Q: The target is a flavin reductase family protein from Actinomycetes, with this sequence: MTVVRPIIDPALLRSVAGRFPTGVTVITTTTSTGPAGFTCQSFTSLSLDPPLIAFNVSRSSDTWPLVREAGTFCVNVLAADQQDTASAFARRHTDRFAGIPYSCLLGNGSPRLSGATAWLEATVDGTYAGGDHLIVIGRVTAAIAGEREEALLFHRGAYGSTGSEAEGLRRAG

The starting binder is a nanobody, numbered sequentially along its chain: EVQLVESGGGLVQAGESLRLSCAASGSNFRIYMAGWYRQPPGKQREGVAAITEVGTTIYAESVKGRFAISKANAKNTVYLQMNSLRPEDTAVYYCKVVSKSGAYWGQGTQVTVSS

Predicted starting complex, target first:
């Protein structure tokens, strides 16, 4: 009898799963040493009553422990023209906030990044194991629509946006 | 389930000080953030100062160096020390507390600074 190896390798999984398009968010918080944040494409709404959201974060994240300690965070739903912001918060070992306008006084103390299409402020409600990631549940304490209506998308390893008529293939789906 | 009791408002002359207090009570809750907001006459409510659970303080530019926010965790009380008051600081001041279940606002306390 031959032992069957698992056949799902990480590169294949990432490639196939990436065919599902997502929005792009930046999760921000205020730490004892300043603002912190990271780019997150796994954001989802979870419950209307109670108002819950979720996202997945790597167990190796340098930023998640800071969000956990703070207990509060903001989900910044990025607008179509915020690809550079998404890239900035995905890089390691840099000042991610350099040149990016934000305010900490509008809500729960977490940075609201200017120009986002929406902001969801939340407290950490719980975490659950998910292999090499954690599933983080947040309880929403404020939900705000921004003035920018079009959103940044991530699809097949590339950025796109909603409402792009010049790229008709995206509208066909 | 969360009750906020604000105190310390009143009428003062320019250059004087006031200390606002906001005591939070309720069954077994944790305060993640507390702050003070104000609504000047005829204007929108604006943020004044906030303090996070880890003790980080945040101030509006117009009050930096004059106002100080602090908390007493054992009493679930947040304070706003307002020094060198100016007529433009005249407003209704509101306490805000963020807990796990949501954000809660106080009733507001009037601060009036005469010239």
């Amino acid at each position: 009898m031959t032992v069957v190896r698992p056949i799902i390798d990480p590169a294949l999984l990432r490639s196939v799963a990436g065919r599902f398009p997502t929005g792009v968010t930046v999760i921000t918080t205020t730490t004892s040493t300043g603002p912190a944040g990271f780019t997150c494409q796994s954001f989802t709404s979870l419950s209307l009553d109670p108002p819950l959201i979720a996202f997945n974060v790597s167990r190796s994240s340098d930023t998640w422990p800071l969000v956990r300690e703070a207990g509060t965070f903001c989900v910044n739903v990025l607008a179509a023209d915020q690809q550079d912001t998404a890239s900035a918060f995905a890089r390691r070992h840099t000042d991610r906030f350099a040149g990016i306008p934000y305010s900490c006084l509008l809500g729960n103390g977490s940075p609201r990044l200017s120009g986002a299409t929406a902001w969801l402020e939340a407290t950490v409600d719980g975490t659950y194991a998910g292999g090499d990631h954690l599933i983080v549940i947040g309880r929403v304490t404020a939900a705000i629509a921004g003035e920018r209506e079009e959103a940044l998308l991530f699809h097949r390893g590339a950025y796109g946006s909603t409402g792009s008529e010049a790229e008709g293939l995206r509208r066909a789906g | 389930e969360v009750q906020l009791v604000e105190s310390g408002g009143g009428l003062v002359q320019a250059g004087e000080s006031l200390r606002l207090s906001c005591a939070a009570s309720g069954s077994n809750f944790r305060i993640y953030m507390a702050g003070w907001y104000r609504q000047p006459p005829g204007k929108q409510r604006e943020g004044v100062a906030a303090i996070t659970e880890v003790g980080t303080t945040i101030y509006a530019e117009s009050v930096k160096g004059r106002f100080a926010i602090s908390k007493a965790n054992a009493k679930n009380t947040v304070y706003l020390q307002m020094n060198s008051l100016r007529p433009e600081d005249t407003a209704v001041y509101y306490c805000k507390v963020v807990s796990k279940s949501g954000a809660y606002w106080g009733q507001g306390t009037q601060v009036t600074v005469s010239s």

A: All the structures and binding effects described here come from computation, not from measurement.

Q: The first round combines E53R in the binder's CDR2 with S99D in CDR3. E53 grazes the target's E69 and A70, and S99 grazes its T123 and T141. What happens?

A: Computed binding goes up sharply, and the pair becomes the current lead. R53 lies loosely against the target's E69, A70 and G71, D99 brushes T123, and the binder's K100 loses its salt bridge to the target's D125. These contacts hardly explain the gain. Replacing a negative charge with a positive one near E69 may help, but neither mutation is tested alone.

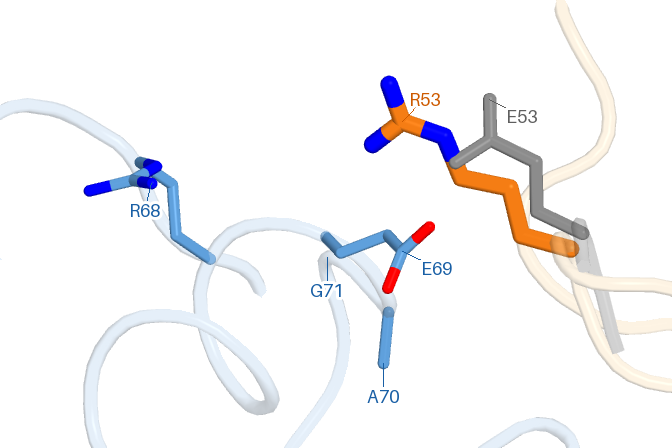
E53R beside the target's R68, E69, A70 and G71, with the old side chain in gray, the new one in orange and target residues in blue. In every panel, a dashed line is a polar contact in that particular model; the description keeps to bonds found in a majority of the models.

Q: In CDR1, the binder's M33 rests against the target's N108. What does M33F do?

A: It is predicted to be neutral and is not kept. The ring spreads over the target's G107, N108 and G109, and the binder's S101 gains a backbone hydrogen bond to the target's R139. Methionine may already cover the useful part of this loop.

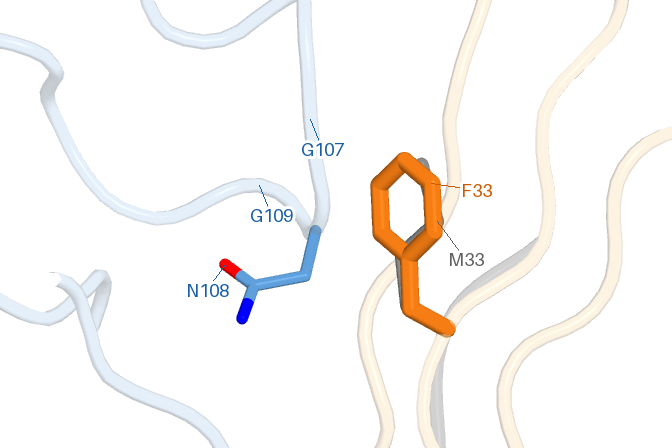
M33F next to the target's G107, N108 and G109.

Q: The binder's G102, in CDR3, only skims the target's T141. How does G102N fare?

A: The design ranks better and becomes the current lead. N102 makes only light contact with the target's R139 and T141, while the binder's R53 settles against the target's A70. Replacing a flexible glycine might steady CDR3, though the contacts give no clear explanation.

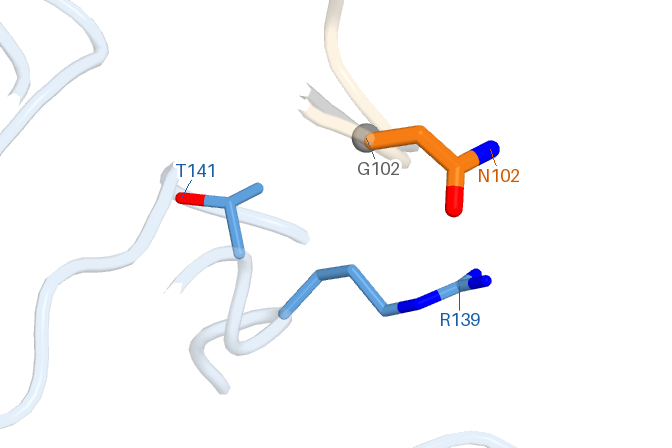
G102N near the target's R139 and T141.

Q: The binder's Y32, in CDR1, lies across the target's G71, T72 and T123. What about Y32Q?

A: Computed binding goes down, so tyrosine stays. Glutamine holds on to T123 alone. The binder's R53 trades its contact with A70 for hydrogen bonds to the backbone of the target's R68 and E69, but that does not make up the loss. A broad aromatic ring probably covers these small strand residues better than a slim polar chain can.

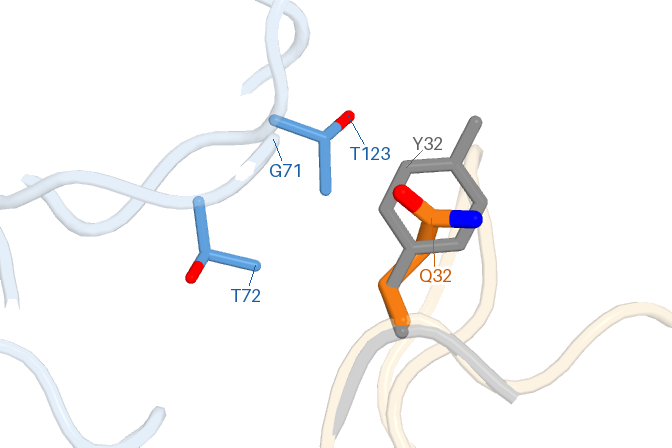
Y32Q with the target's G71, T72 and T123.

Q: Next come S101I and A103S together in CDR3. S101 sits loosely by the target's T123, R139, V140 and T141, and A103 just reaches T141. What is the result?

A: The pair ranks worse and is dropped. I101 leans on the target's R139, and S103 hydrogen bonds to the backbone of T141. Elsewhere, the binder's K96 loses its hydrogen bond to the target's G107, and R53 leaves A70. The new contacts may pull the binder away from more valuable ones, but the blame cannot be assigned to either mutation.

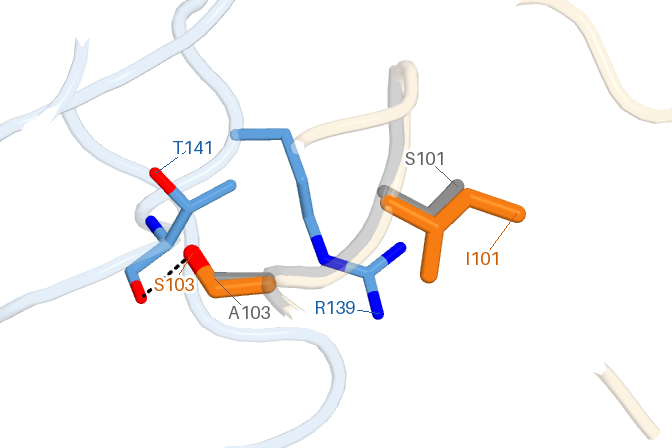
S101I and A103S beside the target's R139 and T141.

Q: The binder's K96, at the base of CDR3, hydrogen bonds to the backbone of the target's G107. What follows from K96S?

A: The mutation is predicted to be strongly deleterious, and lysine is retained. Serine has no stable contact with the target. Lysine's long chain can bring an amino group to a backbone carbonyl that serine is presumably too short to reach, so this bond looks like an anchor.

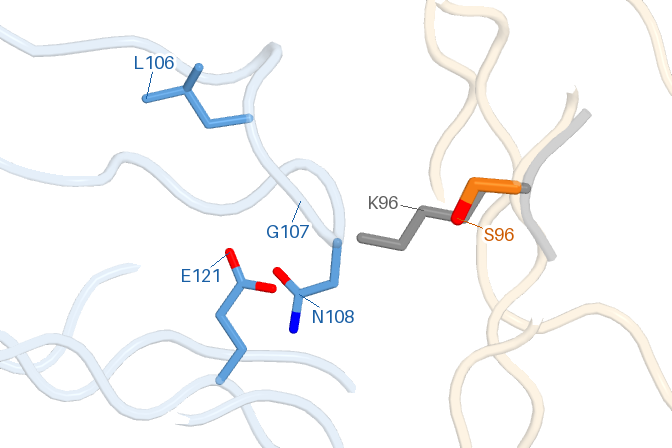
K96S with the target's L106, G107, N108 and E121.

Q: What about S101N on its own, replacing the binder serine that hovers by the target's T123 and R139 to T141?

A: The ranking is essentially unchanged, and so is the current lead. Asparagine rests against the target's R139 and hydrogen bonds to it. Such a bond may simply replace one that both partners would otherwise make with water.

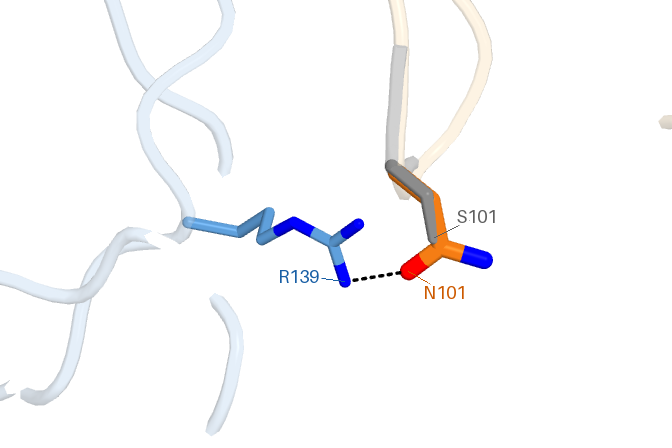
S101N next to the target's R139.

Q: In CDR2, the binder's T52 sits against the target's T30. How does T52V turn out?

A: Computed binding goes up, making this the current lead. V52 touches both T30 and G109 of the target. The binder's V54 gains contact with the target's T31, and R53 shifts from A70 to hydrogen bond with the backbone of R68 and E69. Valine has threonine's shape with a methyl in place of the hydroxyl, which probably suits a spot enclosed between the two proteins.

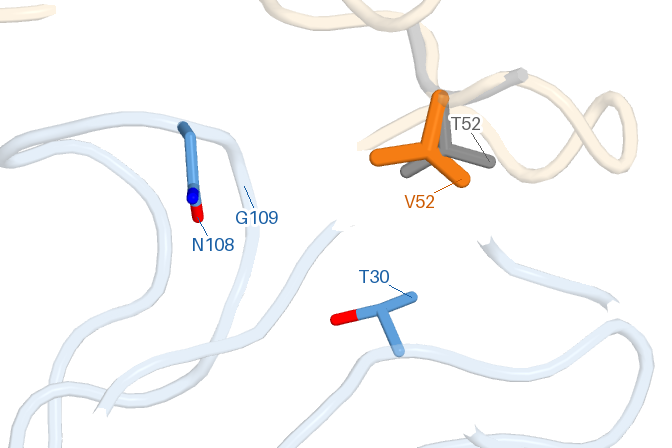
T52V among the target's T30, N108 and G109.

Q: With the binder's V52 now against the target's T30 and G109, what does V52A do?

A: It ranks far worse, so valine stays. Alanine only just reaches T30 and loses G109, and the binder's R53 loses its hydrogen bonds to the target's R68 and E69. Taken with threonine and valine, this suggests that the position needs enough bulk to fill the space, preferably nonpolar, and that filling it helps seat CDR2.

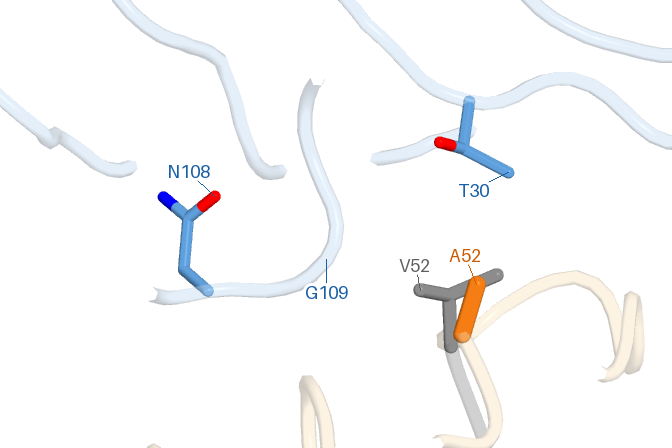
V52A among the target's T30, N108 and G109.

Q: In the current lead, the binder's S101 lightly touches the target's R139, V140 and T141. What is the effect of S101R?

A: It is predicted to be neutral and is not carried forward. R101 lies along the target's R139 and forms a backbone hydrogen bond to it, but also brings two positive charges close together. These effects may cancel, or the position may matter little.

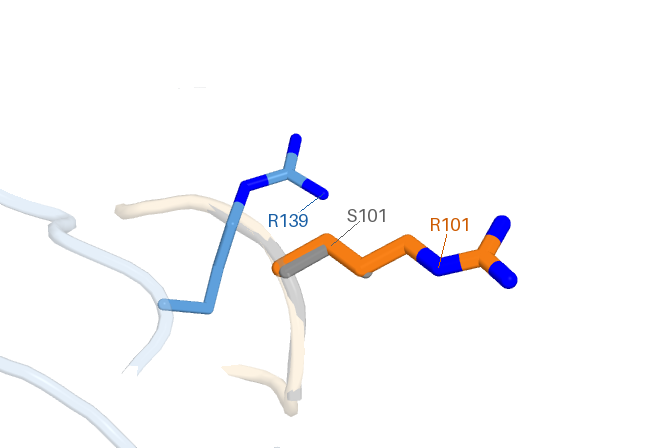
S101R alongside the target's R139.

Q: And S101Y, at that same lightly engaged serine?

A: Computed binding again holds level, and serine remains. Tyrosine also lies against the target's R139 with a backbone hydrogen bond. It brings no charge repulsion and still gains nothing, which suggests that contact here is worth little.

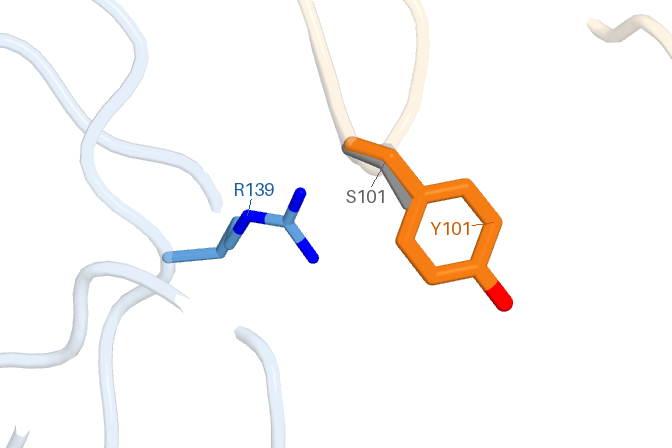
S101Y alongside the target's R139.

Q: The next round pairs V54T with T56I in CDR2. V54 contacts the target's T31, S32 and E69, while T56 rests on T30 and hydrogen bonds to the backbone of T31. How do they do?

A: Together they are predicted to be deleterious, and neither is kept. T54 merely brushes the target's E69 and A70. I56 touches T30, T31 and S32 but has no hydroxyl for the hydrogen bond, and the binder's V52 loses contact with T30. The lost bond or the looser fit could be responsible, and this round cannot separate them.

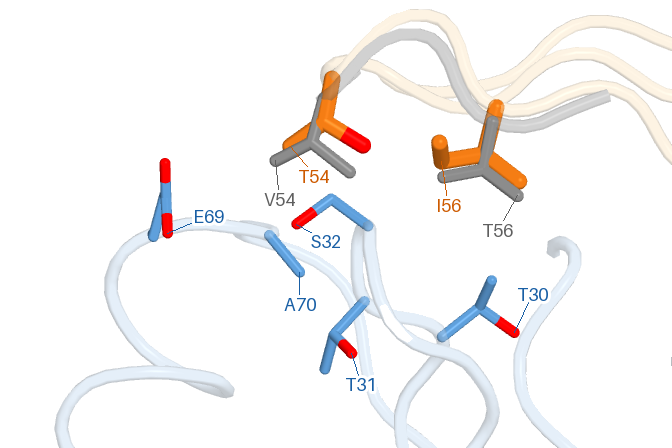
V54T and T56I with the target's T30, T31, S32, E69 and A70.

Q: The binder's Y59, at the end of CDR2, makes glancing contact with the target's L105. What about Y59T?

A: The design ranks about the same, and the current lead stands. Threonine brushes L105 just as lightly, so the ring probably contributes little to the interface.

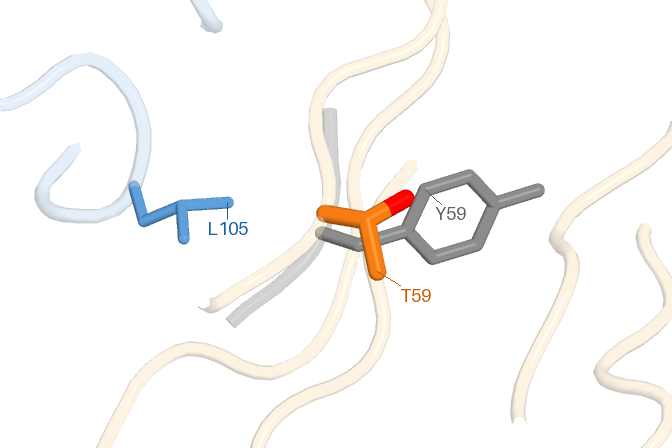
Y59T near the target's L105.

Q: What does S101D do, putting an acid where the binder's serine skims the target's R139, V140 and T141?

A: Computed binding shows no real change, so it is set aside. D101 lies against the target's R139 with a salt bridge and a backbone hydrogen bond, and the binder's K100 regains its salt bridge to the target's D125. However, D101 also sits near the like charge of D125. That may offset the gain, though the simpler reading across the single mutations at 101 is that this position is tolerant.

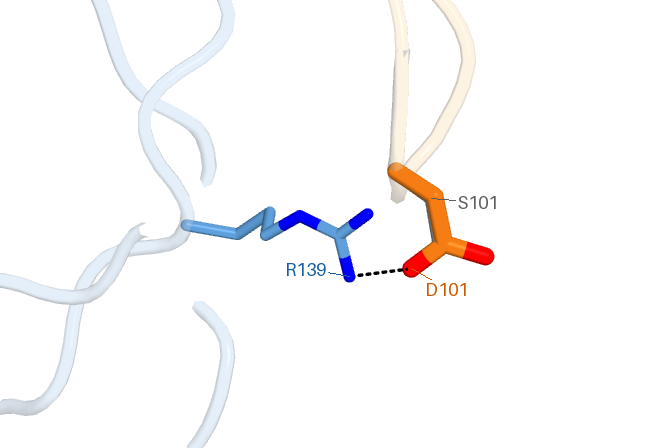
S101D next to the target's R139.

Q: The binder's K100, in CDR3, makes a backbone hydrogen bond to the target's T123 and rests against D125. How does K100R compare?

A: The swap is predicted to be neutral, and lysine stays. Arginine keeps the bond to T123 and adds a salt bridge to D125 and a hydrogen bond to its backbone. The cost of pulling charged groups out of water may absorb the benefit.

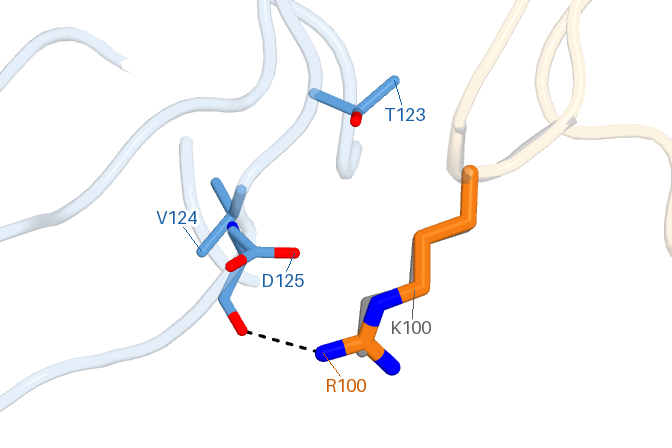
K100R with the target's T123, V124 and D125.

Q: Now take I58L in CDR2 with V98G in CDR3. I58 nestles against the target's C104, L105 and G109, and V98 grazes N108, T123 and T141. What happens?

A: Computed binding goes down steeply, and the pair is discarded. L58 keeps C104 and G109 but loses L105, G98 has no lasting target contact, and the binder's R53 loses its hydrogen bond to the target's R68. Leucine's different branching may fit less well, and glycine may leave a gap or loosen CDR3. Neither effect is isolated.

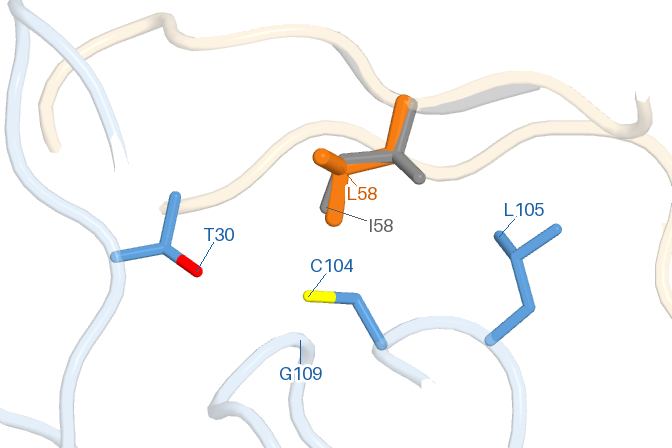
I58L with the target's T30, C104, L105 and G109.

Q: Which design is best overall?

A: The one carrying T52V, E53R, S99D and G102N. It ranks far better than the start, and its interface is predicted with confidence. Its sequence is: EVQLVESGGGLVQAGESLRLSCAASGSNFRIYMAGWYRQPPGKQREGVAAIVRVGTTIYAESVKGRFAISKANAKNTVYLQMNSLRPEDTAVYYCKVVDKSNAYWGQGTQVTVSS

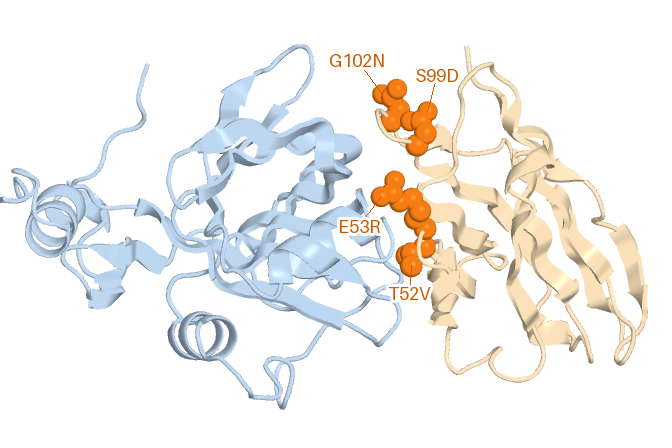
The final complex, with the target in pale blue, the binder in pale orange and the side chains that differ from the start as orange spheres.

Q: What does this target want from a binder?

A: The predictions favor close-fitting side chains and hydrogen bonds to the target's backbone. The clearest preferences are a long donor, lysine, at binder position 96 to reach the target's G107, a branched nonpolar valine at 52 against T30 and G109, and an aromatic tyrosine at 32 over G71, T72 and T123. Asparagine is favored over glycine at 102.

Evidence from paired mutations supports R53 with D99, with the arginine reaching the backbone of the target's R68 and E69. It also supports keeping the binder's V54 and T56 against the target's T30 to S32, and I58, by C104 and L105, along with V98. The binder's framework residue Y37 also bonds to the target's G107, but is untested.

Binder positions 33, 59, 100 and 101 tolerate the single mutations tried, and extra bonds to the target's R139 or D125 bring no predicted gain. The changes to avoid are shortening 52 or 96, removing the ring at 32, and adding peripheral contacts at the expense of the backbone bond to G107.